The target is a bacterial MerR family transcriptional regulator.

Target sequence: MRTSDILKKLNIPRHKLYYLEQKGYIKPKRIPMGELEAREYSDEEFRKLELIWKYLQSGFKHKIAYEKAMEEMESPKLKLDPQPQKTGPTESKT

Starting nanobody, numbered sequentially along its chain: EVQLVESGGGLVQPGGSLRLSCAASGFTFNNYAMSWVRQAPGKGLEWVSYISLYGVYTNYADSVKGRFTISRDNSKNTLYLQMNSLRAEDTASYYCARATFGGRRYDVWGQGTLVTVSS

All structures and outcomes here are predictions rather than measurements, so real binding may differ.

## Step 1: Tyr50Leu

Q: The binder's Tyr50, in CDR2, only grazes target Arg47. What does Tyr50Leu do?

A: The variant is inferior by the score, so the starting design remains the baseline. The model cannot place it reliably. The faint contact does not explain this; perhaps the ring supports the binder's own loops.

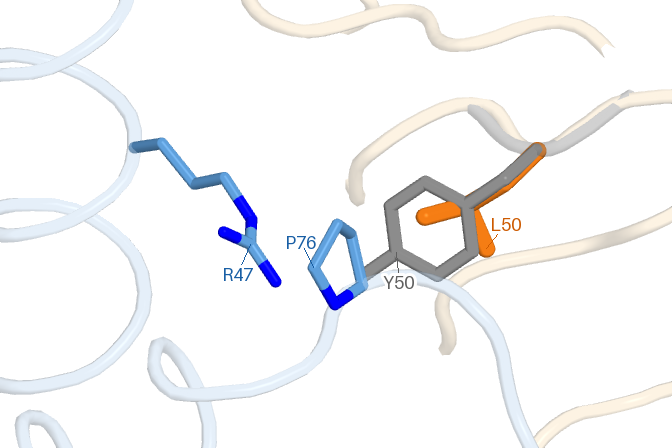
Tyr50Leu overlaid on the earlier pose, with the old side chain gray, the new one orange, and target Arg47 and Pro76 blue. Here and below, any dashes link polar atoms that lie close in one sampled model; some don't hold up in repeat predictions, and the text doesn't count them.

## Step 2: Tyr57Met and Gly102Thr

Q: In CDR2, Tyr57 rests against target Arg47, while Gly102 in CDR3 brushes target Tyr55 and Glu72. How do Tyr57Met and Gly102Thr fare together?

A: This design is more likely to bind, by the model, and becomes the baseline. Met57 lies against both target Asp43 and Arg47, and Thr102 lightly touches target Lys54, Tyr55 and Glu72. Flexible methionine may follow the helix surface better than a ring, though neither mutation is tested alone.

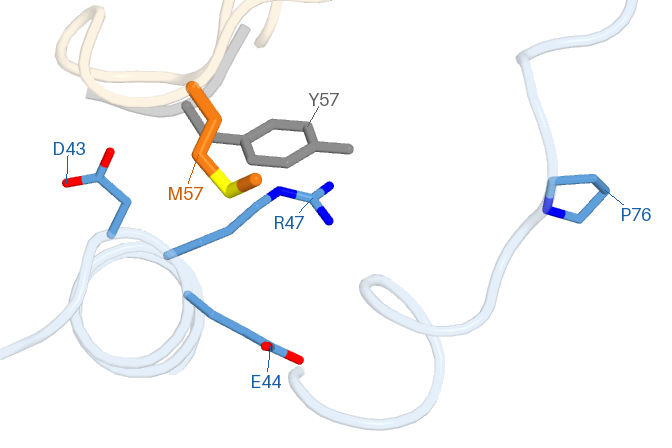
Tyr57Met beside target Asp43, Glu44, Arg47 and Pro76.

## Step 3: Ser52His

Q: Ser52 in CDR2 now just reaches target Glu50. What follows from Ser52His?

A: By the score it is inferior, and serine stays. His52 hydrogen-bonds to Glu50 and meets target Arg47, while binder Tyr50 gains target Leu78. However, binder Leu53 loses its backbone hydrogen bond to Glu50 and its contact with target Leu51, and binder Val56 leaves target Asp43. The larger ring seems to unseat its neighbours.

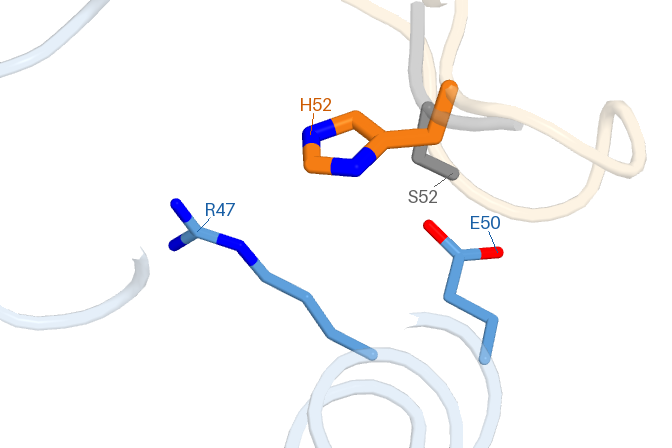
Ser52His with target Arg47 and Glu50.

## Step 4: Ser52Phe and Val56Gly

Q: Ser52 skims target Glu50, and Val56, also in CDR2, nestles among target Met1, Lys9, Asp43 and Phe46. What about Ser52Phe with Val56Gly?

A: The pair is far less likely to bind, by the model, and is dropped. No dependable pose emerges. Glycine removes a nonpolar side chain and loosens the loop, while phenylalanine may crowd it; either could be responsible.

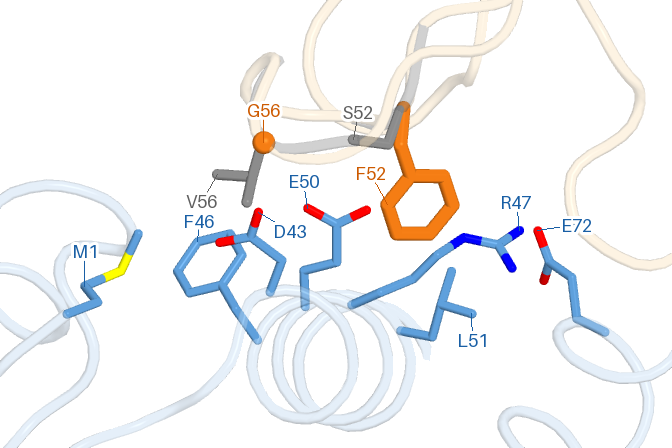
Ser52Phe and Val56Gly on the earlier pose, near target Met1, Asp43, Phe46 and Glu50.

## Step 5: Val56Ala and Thr102Tyr

Q: Val56 sits in that same patch, and CDR3's Thr102 grazes target Lys54, Tyr55 and Glu72. How does Val56Ala plus Thr102Tyr compare with the baseline?

A: It is far inferior by the score, and the baseline holds. The binder's placement becomes uncertain. Alanine may be too short to cover target Phe46, or tyrosine too large for its site.

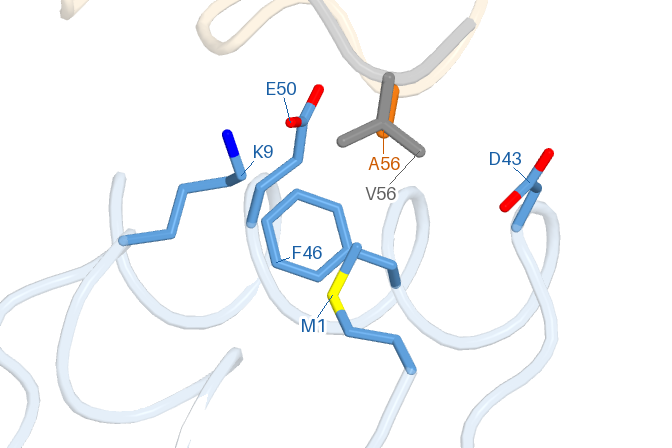
Val56Ala on the earlier pose, among target Met1, Lys9, Asp43 and Phe46.

## Step 6: Thr102Ile and Gly103Asp

Q: Next to the lightly engaged Thr102, Gly103 in CDR3 brushes target Glu72 and Leu78. What happens with Thr102Ile and Gly103Asp?

A: Binding is far less likely, by the model, and neither mutation is kept. Without a trustworthy pose, the cause is open: aspartate might repel Glu72, or the loop may lack room for the added bulk.

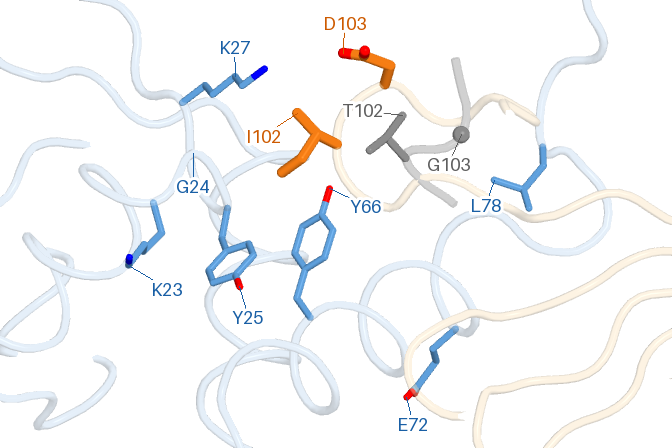
Thr102Ile and Gly103Asp with target residues including Lys23, Tyr25, Tyr66, Glu72 and Leu78.

## Step 7: Thr102Lys

Q: Binder Thr102 has only glancing contact with target Lys54, Tyr55 and Glu72. What does Thr102Lys do alone?

A: The result is far inferior by the score, so threonine remains. The model settles on no convincing arrangement, although lysine could in principle pair with Glu72. Since the tyrosine and isoleucine variants also fare poorly, this position may accept only small residues.

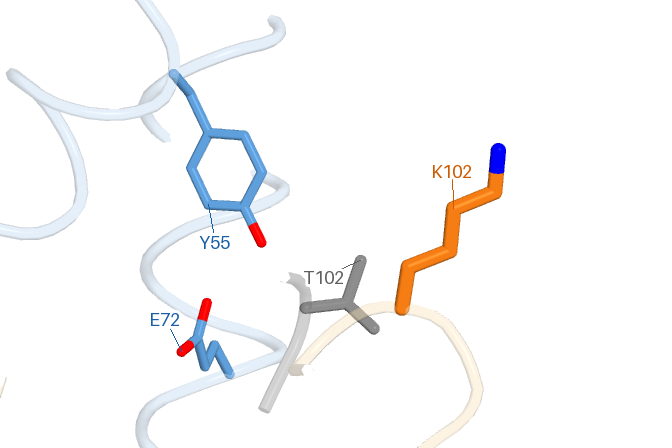
Thr102Lys on the earlier pose, beside target Tyr55 and Glu72.

## Step 8: Asn31Ala and Arg104Val

Q: Asn31 in CDR1 grazes target Lys54. Arg104 in CDR3 forms a salt bridge with target Glu71 and a hydrogen bond to target Ser75. How do Asn31Ala and Arg104Val fare?

A: The model rates this design less likely to bind, and it is set aside. Ala31 still grazes Lys54, but Val104 merely brushes target Leu78 and Lys79. Binder Leu45 and Tyr95 gain target Pro89, while binder Leu53 loses target Leu51. The missing charge pair is the likeliest cause, though it is not isolated.

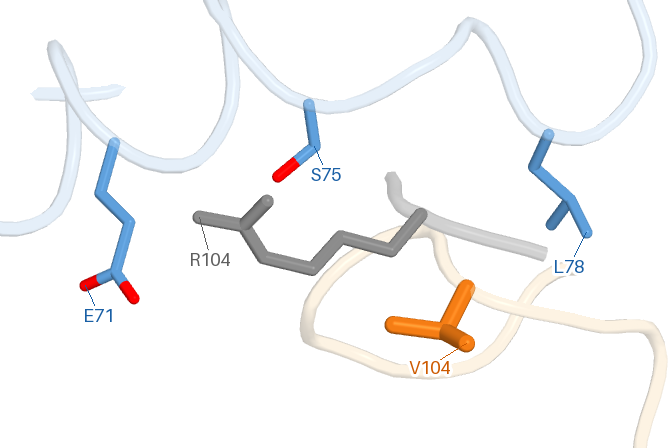
Arg104Val with target Glu71, Ser75 and Leu78.

## Step 9: Asn31Tyr

Q: Binder Asn31 makes only that faint contact with target Lys54. What comes of Asn31Tyr?

A: It is superior by the score and joins the baseline. Tyr31 lies against target Lys54 and Gln57. A broad ring probably covers the carbon-rich stretches of these helical side chains better than the short asparagine can.

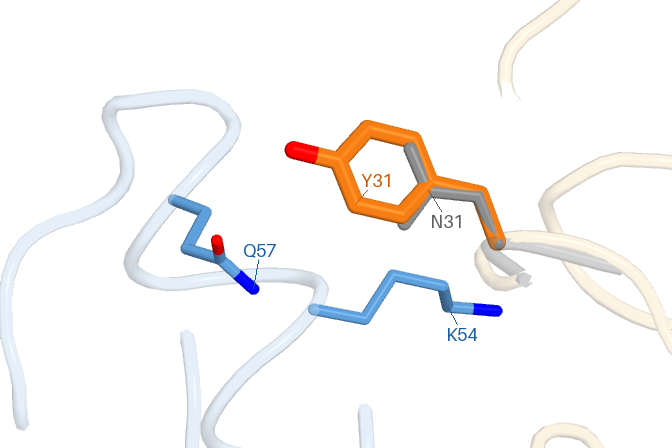
Asn31Tyr beside target Lys54 and Gln57.

## Step 10: Tyr54Asp and Tyr106Arg

Q: Tyr54 in CDR2 presses against target Lys9, Leu10, Phe46 and Glu50, and Tyr106 in CDR3 against target Leu78 and Leu80. What do Tyr54Asp and Tyr106Arg bring?

A: They make the design far less likely to bind, by the model, and are discarded. No reliable complex is predicted. Both put a charge where a ring meets nonpolar groups, and aspartate may also repel Glu50, but their effects cannot be separated.

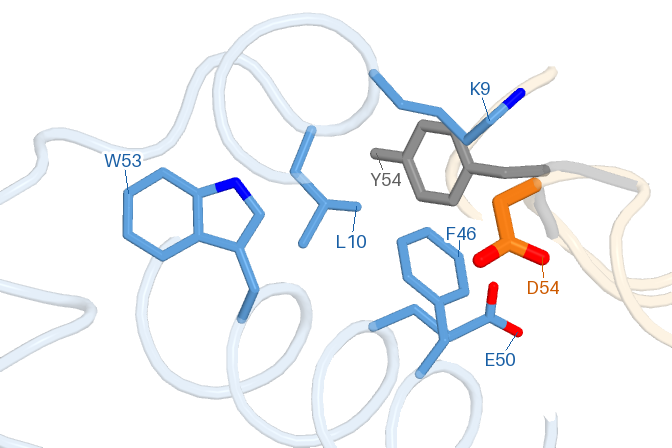
Tyr54Asp on the earlier pose, near target Lys9, Leu10, Phe46, Glu50 and Trp53.

## Step 11: Tyr31Asn and Met57Ser

Q: Binder Tyr31 covers target Lys54 and Gln57, and binder Met57 lies along target Asp43 and Arg47. What is the effect of Tyr31Asn with Met57Ser?

A: The combination is inferior by the score, leaving the baseline intact. Asn31 keeps Lys54 but not Gln57, and Ser57 hardly reaches its two partners. Undoing step 9 could account for the drop, so serine's share is uncertain.

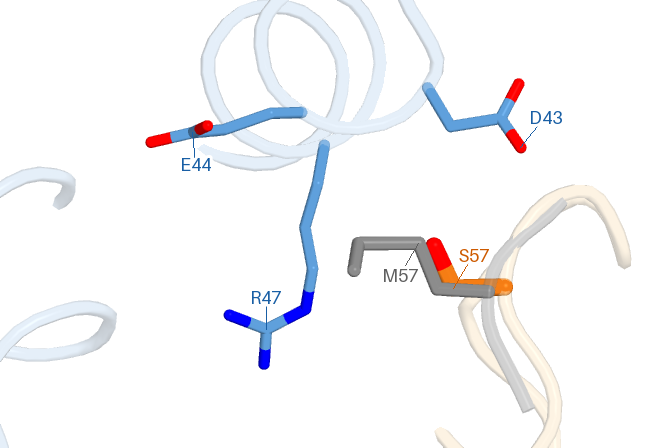
Met57Ser with target Asp43, Glu44 and Arg47.

## Step 12: Gly103Trp and Tyr106Trp

Q: Within CDR3, Gly103 skims target Glu72 and Leu78, and Tyr106 leans on target Leu78 and Leu80. How does the design respond to Gly103Trp and Tyr106Trp?

A: By the model, it is far less likely to bind, so both are rejected. Its position on the target is unresolved. Position 106 stays aromatic, which suggests excess bulk at either site or lost glycine flexibility.

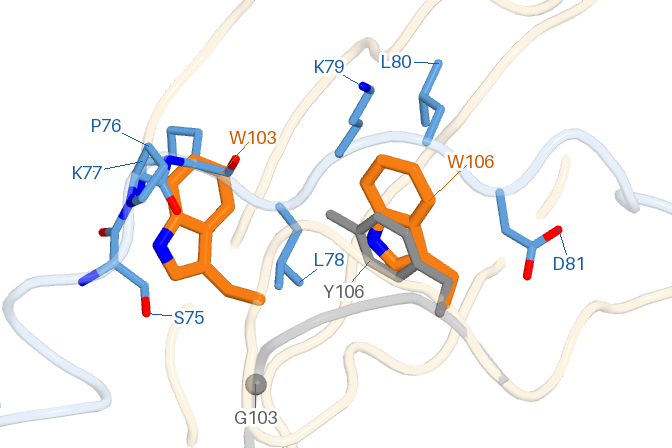
Gly103Trp and Tyr106Trp on the earlier pose, along target Ser75 through Asp81.

## Step 13: Asn30Ser

Q: Asn30 in CDR1 has no lasting contact with the target. What does Asn30Ser change?

A: The two designs are about level by the score, and the baseline stands. Ser30 also finds no steady partner, although the pose shifts and framework Trp109 meets target Pro89. This side chain probably contributes little to the interface.

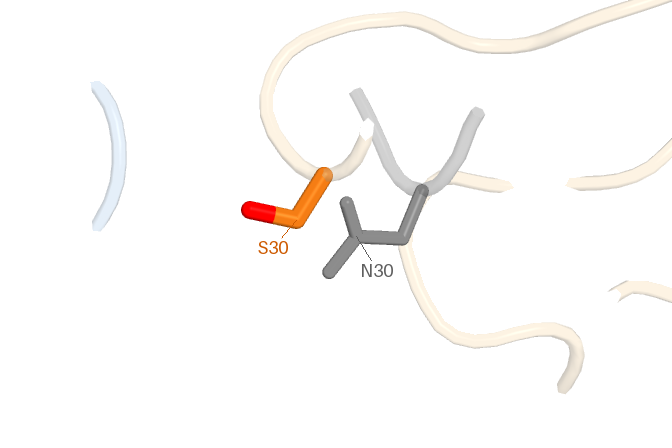
Asn30Ser, with no target residue close enough to draw.

## Step 14: Leu53Ile and Tyr106Asp

Q: Leu53 in CDR2 hydrogen-bonds through its backbone to target Glu50 and fits against target Glu50, Leu51 and Lys54. Binder Tyr106 rests on target Leu78 and Leu80. What about Leu53Ile with Tyr106Asp?

A: Far inferior by the score, this variant is not carried forward. The model offers no credible placement. Aspartate is a poor partner for leucines, and isoleucine's branch near the backbone might disturb the hydrogen bond; either or both could matter.

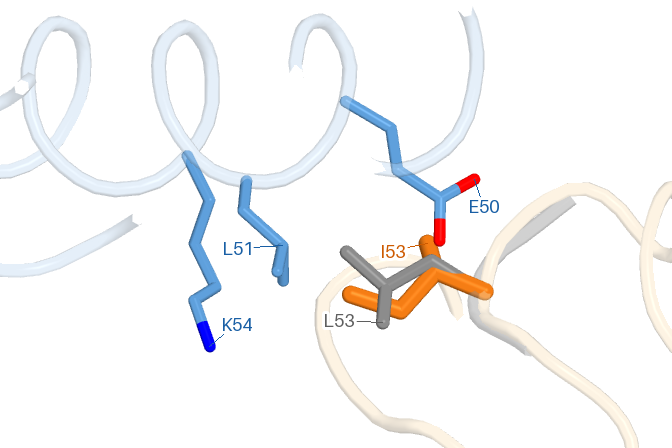
Leu53Ile on the earlier pose, beside target Glu50, Leu51 and Lys54.

## Step 15: Arg104Lys

Q: Binder Arg104 lies against target Glu71 and forms a salt bridge with it. How does Arg104Lys compare?

A: It is about as likely to bind, by the model, and arginine is retained. Lys104 preserves the salt bridge, while binder Val56 loses target Met1. Taken with step 8, this suggests that positive charge matters more here than exact shape.

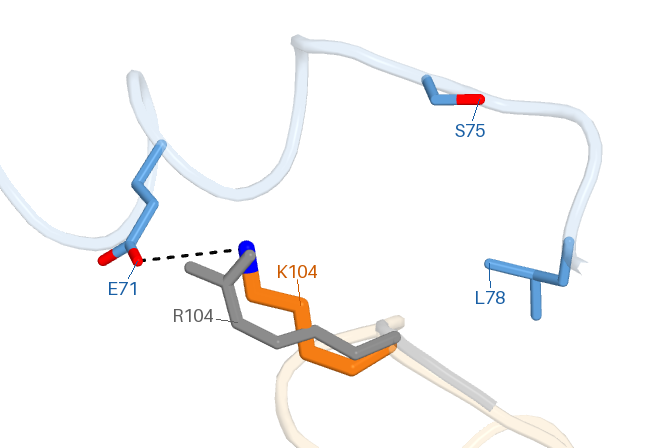
Arg104Lys with target Glu71, Ser75 and Leu78.

## Step 16: Tyr31Trp and Thr100Asp

Q: Binder Tyr31 sits on target Lys54 and Gln57, while Thr100 in CDR3 has no consistent target contact. What results from Tyr31Trp and Thr100Asp?

A: The pair is superior by the score and enters the baseline. Trp31 keeps both partners and adds target Ser58, Asp100 has no steady partner, and binder Met57 loses target Asp43. The wider ring plausibly covers more of the helix, but an indirect effect of aspartate cannot be excluded.

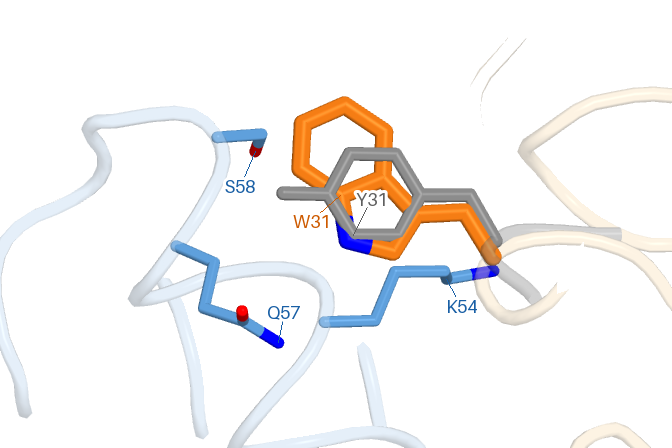
Tyr31Trp beside target Lys54, Gln57 and Ser58.

## What the predictions favor

The best design carries Asn31Trp, Tyr57Met, Thr100Asp and Gly102Thr. It is far superior to the start by the score, and its interface is predicted with moderate confidence.

Final sequence: EVQLVESGGGLVQPGGSLRLSCAASGFTFNWYAMSWVRQAPGKGLEWVSYISLYGVMTNYADSVKGRFTISRDNSKNTLYLQMNSLRAEDTASYYCARADFTGRRYDVWGQGTLVTVSS

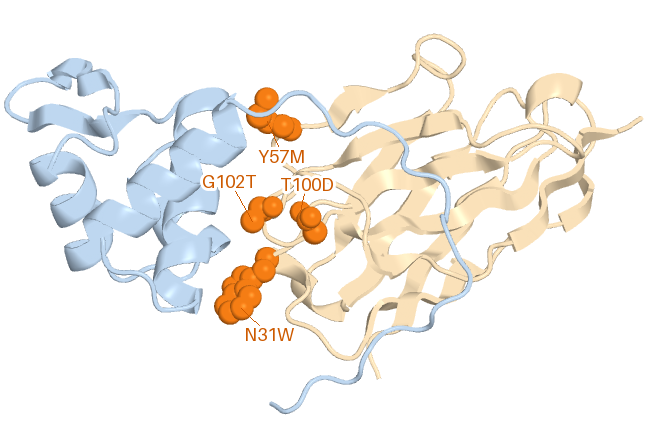
The whole final complex, with the target pale blue, the binder pale orange, and side chains that differ from the start as orange spheres.

Against the target helix bearing Glu50 and Lys54, the predictions favor a large aromatic at binder position 31, alongside Leu53 and the unvaried Phe101, both of which combine packing with a backbone hydrogen bond. Around target Phe46 and Arg47, they favor keeping the binder's aromatic Tyr54 and nonpolar Val56, with methionine at 57. CDR3 appears to need a positive charge at 104 for target Glu71, and tyrosine at 106 near target Leu78. Framework Val37, Leu45 and Trp47, never mutated, meet target Leu80 and Pro82.

The predictions disfavor bulky residues at binder positions 52 and 102, leucine in place of Tyr50, replacing Gly103, shrinking Val56, and charges at 54 or 106. The last three cautions rest only on paired mutations and are less certain.